# Mutating a nanobody against a RES domain protein

The surface this nanobody covers, on a RES domain-containing protein from Sphingobacteriaceae, includes a loop of leucine, proline and methionine that ends in aspartates. The nanobody's framework, CDR1 and CDR2 meet this loop, while its glycine-rich CDR3 extends over neighbouring strands and helices.

Target sequence: MELFRLGNCLYAHRLDGEGARIYGGRWNTEGIPAVYFASSRALALLEVLVHLPTGLMPDDFCMANFEVETAYTEISAEKLPNGWNNIPFEQSTQVIGNRFLKQKEFLLLRVPSAIIKGEYNYIANPAHPDISKLKLLQKEPFSFDQRLI

Starting nanobody, numbered sequentially rather than by an antibody scheme: QVQLVESGGGLVQAGDSLTLSCAASGRTSSFNSMGWFRQHPGKEREFVASIKWSSGKTYYADSVKGRFTISRDDVKNMVYLQMNSLKPEDTAVYYCAALAMRGGGGAFDFFIYWGQGTQVTVSS

Here is the predicted structure of the unmutated complex.
Amino acid sequence: MELFRLGNCLYAHRLDGEGARIYGGRWNTEGIPAVYFASSRALALLEVLVHLPTGLMPDDFCMANFEVETAYTEISAEKLPNGWNNIPFEQSTQVIGNRFLKQKEFLLLRVPSAIIKGEYNYIANPAHPDISKLKLLQKEPFSFDQRLI
Amino acid sequence: QVQLVESGGGLVQAGDSLTLSCAASGRTSSFNSMGWFRQHPGKEREFVASIKWSSGKTYYADSVKGRFTISRDDVKNMVYLQMNSLKPEDTAVYYCAALAMRGGGGAFDFFIYWGQGTQVTVSS
């Protein structure tokens, strides 16, 4: 399967999970490394766009795509507590992600997108032995279409 | 942790000049860009100007081009907005913002820091 990240060209290919460790995210608390992927390039773009103020658009972003063949665990939206997709995110999703990251049973956790109903993101565990199975296929400079900004 | 503190706002007459300053403290090495936004009474925050940290490239809203100049001081971690030929329409709360790169792995590889804002009032 293919996984996608839109991010700074210096970091978009990195699998160490430092950004998530430093700042936390919907599915991890600060202090726990994680790597977030979207299931498509379009979803990766939307996940970035909903949080960028007009005028601060980066010009050094890259789209990185990875290939991996691995079993994944998942959590469906109907099993998530009410408010799981709130902005800002809340502890309920972080508890779930932290358990996945600490257990190291699977490389990937599939989660619903908080932005697009019916779409999925993936959380990779940098500490999982199989992290090296995530193979970078391509990293390309990315330009935001002017009509989107 | 990053903190942004604006200063230099105040009451001025139409046609006057004013310089806003934004002091950044904390972990600033991850900054990609900094900029200024403003909020008019009863309106949403709007873009004014930004500067890329690495290249120094600058960007301006059409409404301020030719009148406003953004600049930086890397040693002091300061960003400035020189505002010339001020008009009553420039009356707003001005906010400093910084886009920081978060490293890889996160849902977004960036985070936006905001200052508390400084009031600029331009009387006619």

All structures and binding outcomes here are computer predictions, not measurements. Each trial mutates the reference, meaning the best design so far, and only a variant that scores above it is carried forward.

## Trial 1: R27L, G103S, D109L

What happens when R27L in CDR1 joins G103S and D109L in CDR3? Predicted affinity holds about level. Leu109 trades aspartate's salt bridge with target Arg5 for packing against target Tyr23. Leu27 has no lasting contact, and Ser103 only grazes the surface. The bridge seems dispensable in this combination.

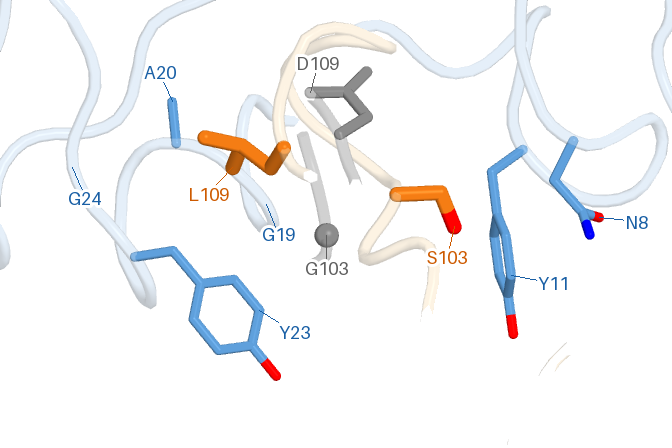
D109L and G103S near target Asn8 and Tyr23, with the old binder overlaid on the new pose, old side chains gray, new ones orange and target residues blue. The close-ups each come from a single predicted structure, whose polar contacts are dashed; the text goes by what most predictions agree on, which may be fewer bonds.

## Trial 2: F108L, F110L, Y113F

How does CDR3 respond to F108L, F110L and Y113F? The variant scores below the reference. Leu108 adds target Tyr36 and Phe113 settles against target Tyr23, while Leu110 exchanges target His51 for Phe61. Losing the ring beside that histidine may matter, although no mutation is isolated.

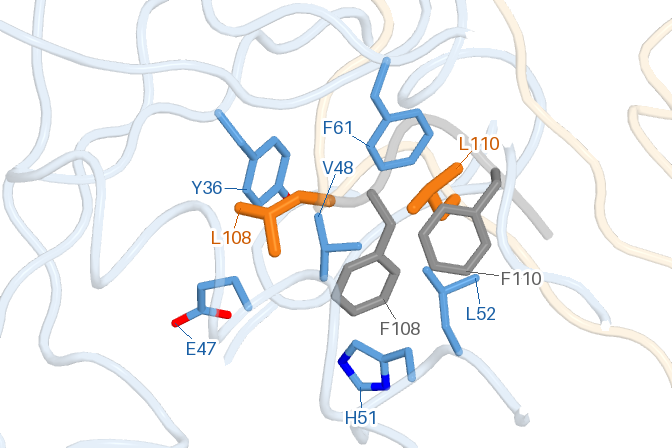
F110L and F108L beside target Tyr36, Glu47, His51 and Phe61.

## Trial 3: G105I

What does G105I do within CDR3's run of glycines? Predicted affinity decreases. The backbone of Gly105 hydrogen-bonds to target Arg5, whereas the isoleucine variant cannot be placed reliably. A branched side chain may restrict the backbone shape behind that bond.

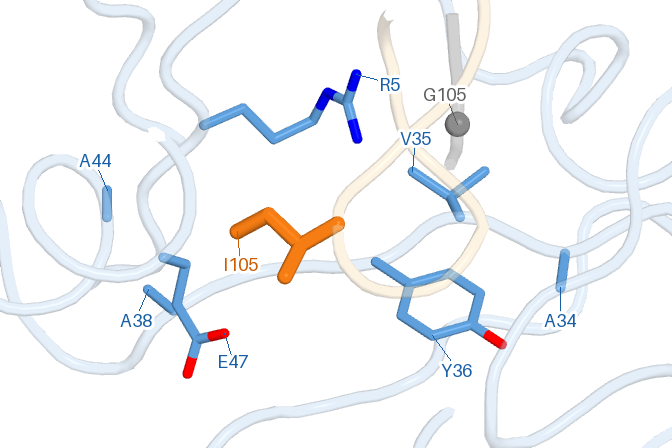
G105I, overlaid on the earlier pose, near target Arg5 and Tyr36.

## Trial 4: G104F

And the neighbouring G104F? It is expected to reduce affinity. Gly104 skims target Arg5, Tyr11 and Gly19. Phenylalanine leaves the binding arrangement uncertain, perhaps because the loop needs glycine's small size or flexibility.

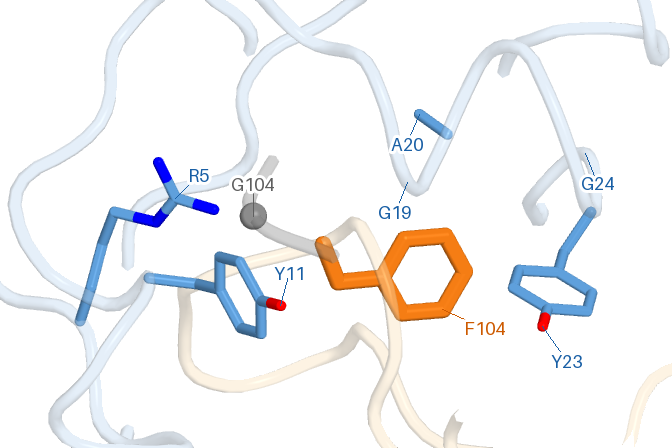
G104F near target Arg5, Tyr11 and Gly19.

## Trial 5: S33K, G35D, G104P

What follows when S33K and G35D add charges to CDR1 and G104P stiffens CDR3? Predicted affinity decreases sharply. Originally, Ser33 and Gly35 lightly touch target Leu56; the variant has no dependable pose. Charge beside a hydrophobic residue and a constrained loop could both contribute.

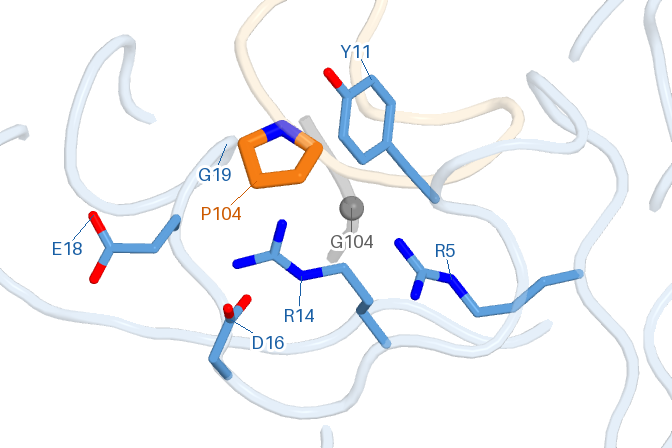
G104P near target Arg5, Tyr11 and Glu18.

## Trial 6: G105V

How does valine fare in CDR3, with G105V? It scores below the reference. Val105 rests against target Gly19 and Ala20, but the backbone bond to target Arg5 disappears. As with isoleucine, branching close to the backbone appears to suit this position poorly.

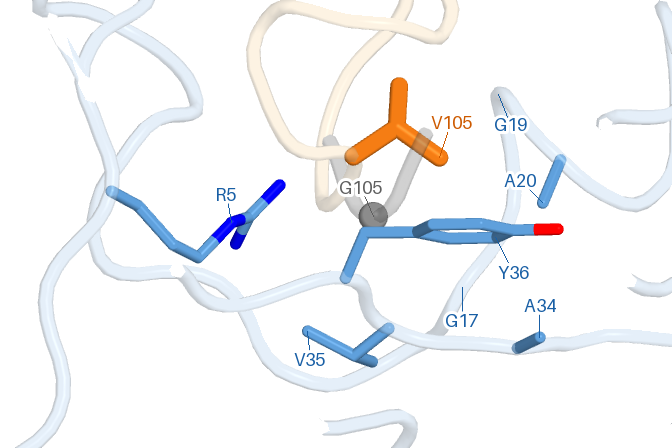
G105V beside target Arg5, Gly19 and Ala20.

## Trial 7: I112Y

What comes of I112Y, an aromatic mutation late in CDR3? Predicted affinity decreases. Ile112 lies against target Pro53, and tyrosine extends that packing to target His51 and Leu52. The contacts do not explain the decline.

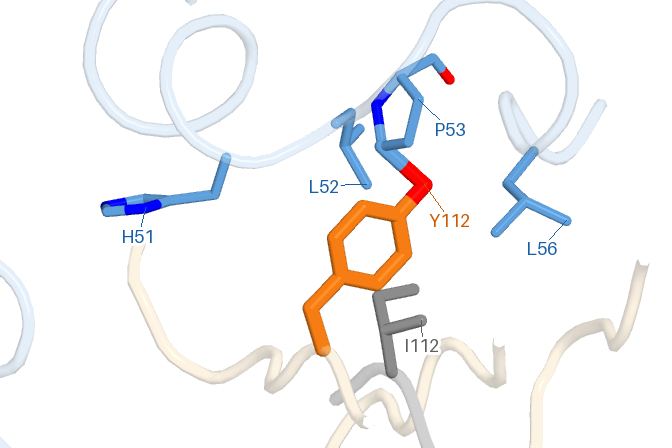
I112Y beside target His51, Leu52 and Pro53.

## Trial 8: M34Y, G104L, G105Y

Suppose M34Y in CDR1 accompanies G104L and G105Y in CDR3? The variant scores far below the reference. Met34 originally brushes target Leu56 and Gly105 bonds to target Arg5, but no reliable pose emerges after mutation. Added bulk in the glycine run is a plausible cause, though Tyr34 may contribute.

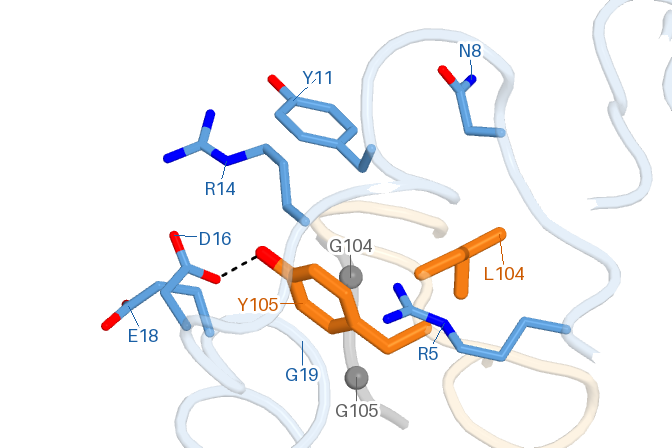
G105Y and G104L near target Arg5, Asn8 and Tyr11.

## Trial 9: G103K

Does G103K, at the start of the glycine run, change anything? Predicted affinity is essentially unchanged. Like glycine, lysine only grazes target Tyr11 and Gly19, adding faint contact with target Ile22 and Tyr23. This position apparently has room for a long side chain.

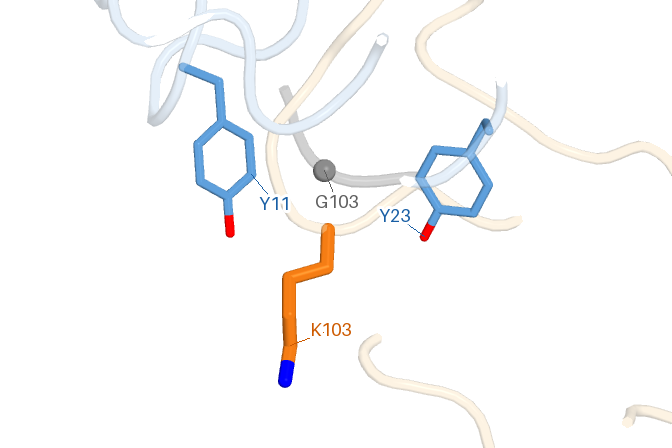
G103K near target Tyr11 and Tyr23, with the old binder overlaid on the new pose.

## Trial 10: G106E

What about G106E, at the run's other end? The mutation is expected to reduce affinity. Gly106 sits just within reach of target Arg5. Glutamate could in principle pair with that arginine, yet its placement is uncertain, suggesting that loop shape outweighs charge here.

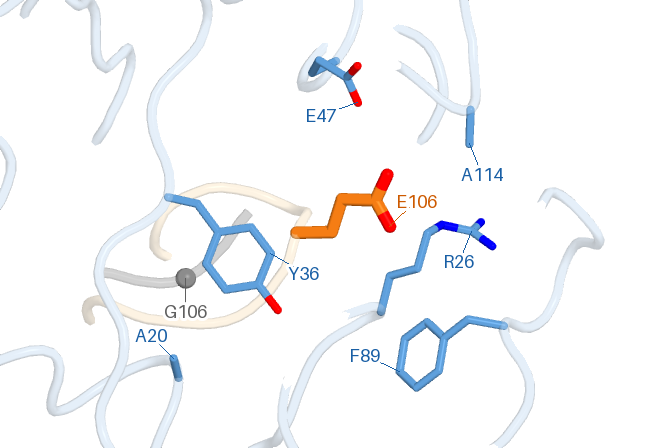
G106E, overlaid on the earlier pose, near target Arg26, Tyr36 and Glu47.

## Trial 11: S30K, G103P, G106I

Where does S30K in CDR1 lead, together with G103P and G106I in CDR3? Predicted affinity decreases steeply. The original residues make only glancing contacts, including Ser30 with target Tyr23, and the variant cannot be positioned with confidence. Proline and isoleucine may keep CDR3 from bending as it needs to.

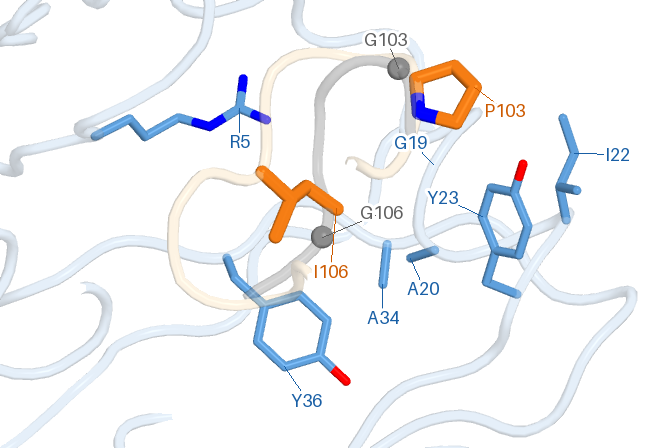
G106I and G103P near target Arg5, Gly19 and Tyr23.

## Trial 12: N32I, G104L, G106A

How do N32I in CDR1 and G104L and G106A in CDR3 combine? They score far below the reference, with no trustworthy pose. Isoleucine's side chain cannot reproduce Asn32's hydrogen bond to target Asp60, and two apparently sensitive glycines are replaced. Their shares of the loss remain unresolved.

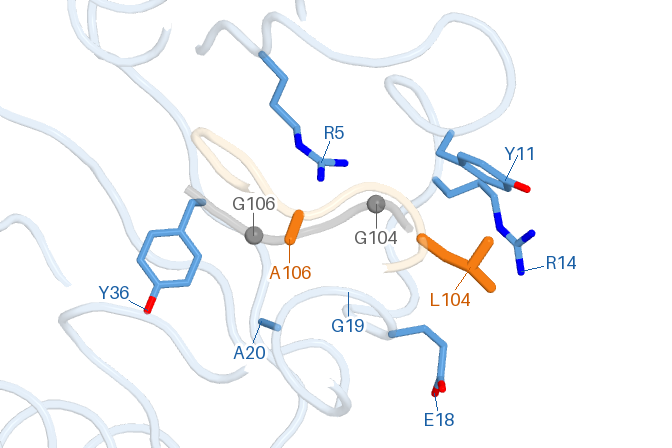
G104L and G106A near target Arg5, Tyr11 and Tyr36.

## Trial 13: L99P

What is the effect of L99P, at the base of CDR3? Predicted affinity decreases. Leu99 contacts target Leu52 and Leu56, while proline retains only Leu56. The binder's polar links from Asn32 to target Asp60 and from Asp109 to target Arg5 also vanish, suggesting a wider shift.

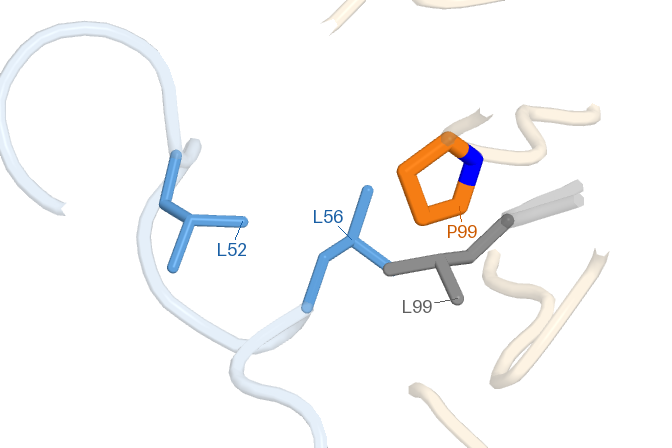
L99P beside target Leu52 and Leu56.

## Trial 14: A107E

What if A107E places an acid just after the glycine run? The mutation is expected to enhance affinity, and this variant becomes the reference. Ala107 has no persistent contact, whereas Glu107 hydrogen-bonds to the backbone of target Arg26 and leans on target Tyr36. Its length and polar tip probably reach a site that alanine cannot.

Elsewhere, Asn32 gains a hydrogen bond to target Asp59, and Asp109 gains one to the backbone of target Asn8, although Phe108 leaves target Glu47.

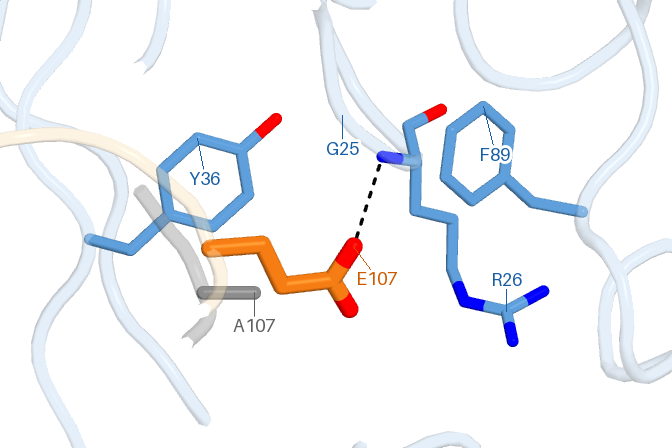
A107E beside target Gly25, Arg26 and Tyr36.

## Trial 15: S33E, K52Y, F110Y

With Glu107 retained, what do S33E, K52Y and F110Y, one in each CDR, do? Predicted affinity decreases greatly. Glu33 and Tyr52 both bond to the backbone of target Met57. Tyr110 abandons phenylalanine's contacts with target Val48, His51 and Leu52, and hydrogen-bonds to target Asn8 and Asp60. Binder Ser50 also loses its bond to target Gly55. The added hydroxyl may draw the ring out of a hydrophobic site, but F110Y is not tested alone.

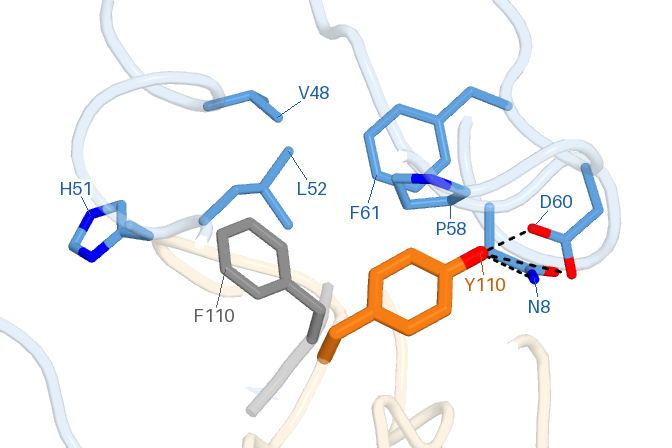
F110Y among target Asn8, Val48, His51, Leu52 and Asp60.

## Trial 16: K52Y, M101R, G103E

How does K52Y in CDR2 fare alongside M101R and G103E in CDR3? Predicted affinity increases, and all three mutations are kept. Tyr52 preserves lysine's bond to the backbone of target Met57 and adds packing against target Met57 and Pro58. Arg101 gives up methionine's contact with target Phe61 but gains target Tyr11 and a salt bridge with target Asp60. The backbone at binder position 103, previously in light contact, now bonds to target Tyr23.

Charge pairing and broader packing may both help, though no single mutation can be credited. Tyr52 makes the same contacts in trial 15, so that loss more likely involves its companions.

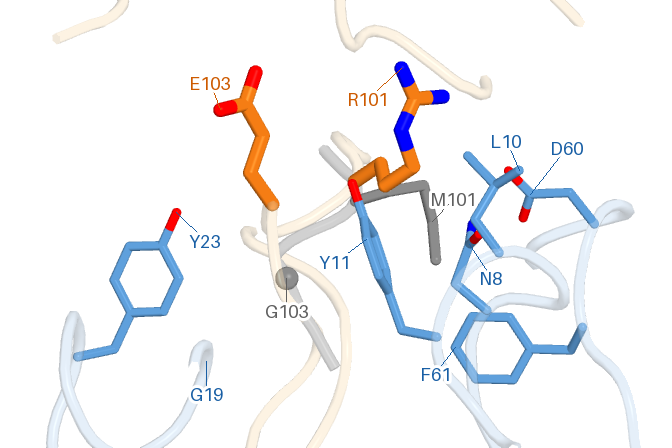
M101R and G103E near target Asn8, Tyr11, Tyr23 and Asp60.

## K52Y, M101R, G103E and A107E together

The best design carries these four mutations and scores far above the starting nanobody, with moderate confidence in its predicted interface.

Final sequence: QVQLVESGGGLVQAGDSLTLSCAASGRTSSFNSMGWFRQHPGKEREFVASIYWSSGKTYYADSVKGRFTISRDDVKNMVYLQMNSLKPEDTAVYYCAALARREGGGEFDFFIYWGQGTQVTVSS

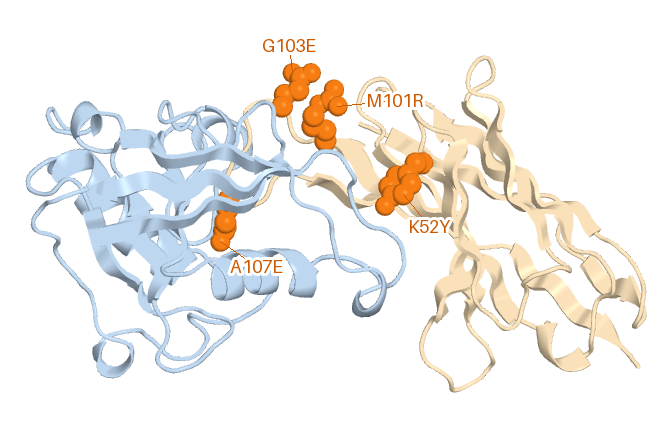
The final complex, with the target pale blue, the binder pale orange and the side chains of K52Y, M101R, G103E and A107E as orange spheres.

## What this target wants from a binder

The predictions favor hydrophobic cover over target Leu52, Pro53 and Leu56, supplied by binder Phe37, Leu99, Phe110 and Ile112. Along the same loop, they favor hydrogen bonds to the target backbone from binder Ser50 and Tyr52, and polar or positive partners for its aspartates in binder Asn32 and Arg101. Glutamate at binder position 107, reaching the backbone of target Arg26, is the only gain traced to a single mutation.

They also favor keeping binder glycines 104 to 106, while position 103 accepts long, charged side chains. Changes to avoid in the binder include proline at 99, tyrosine at 112 and, less certainly, any replacement of Phe110.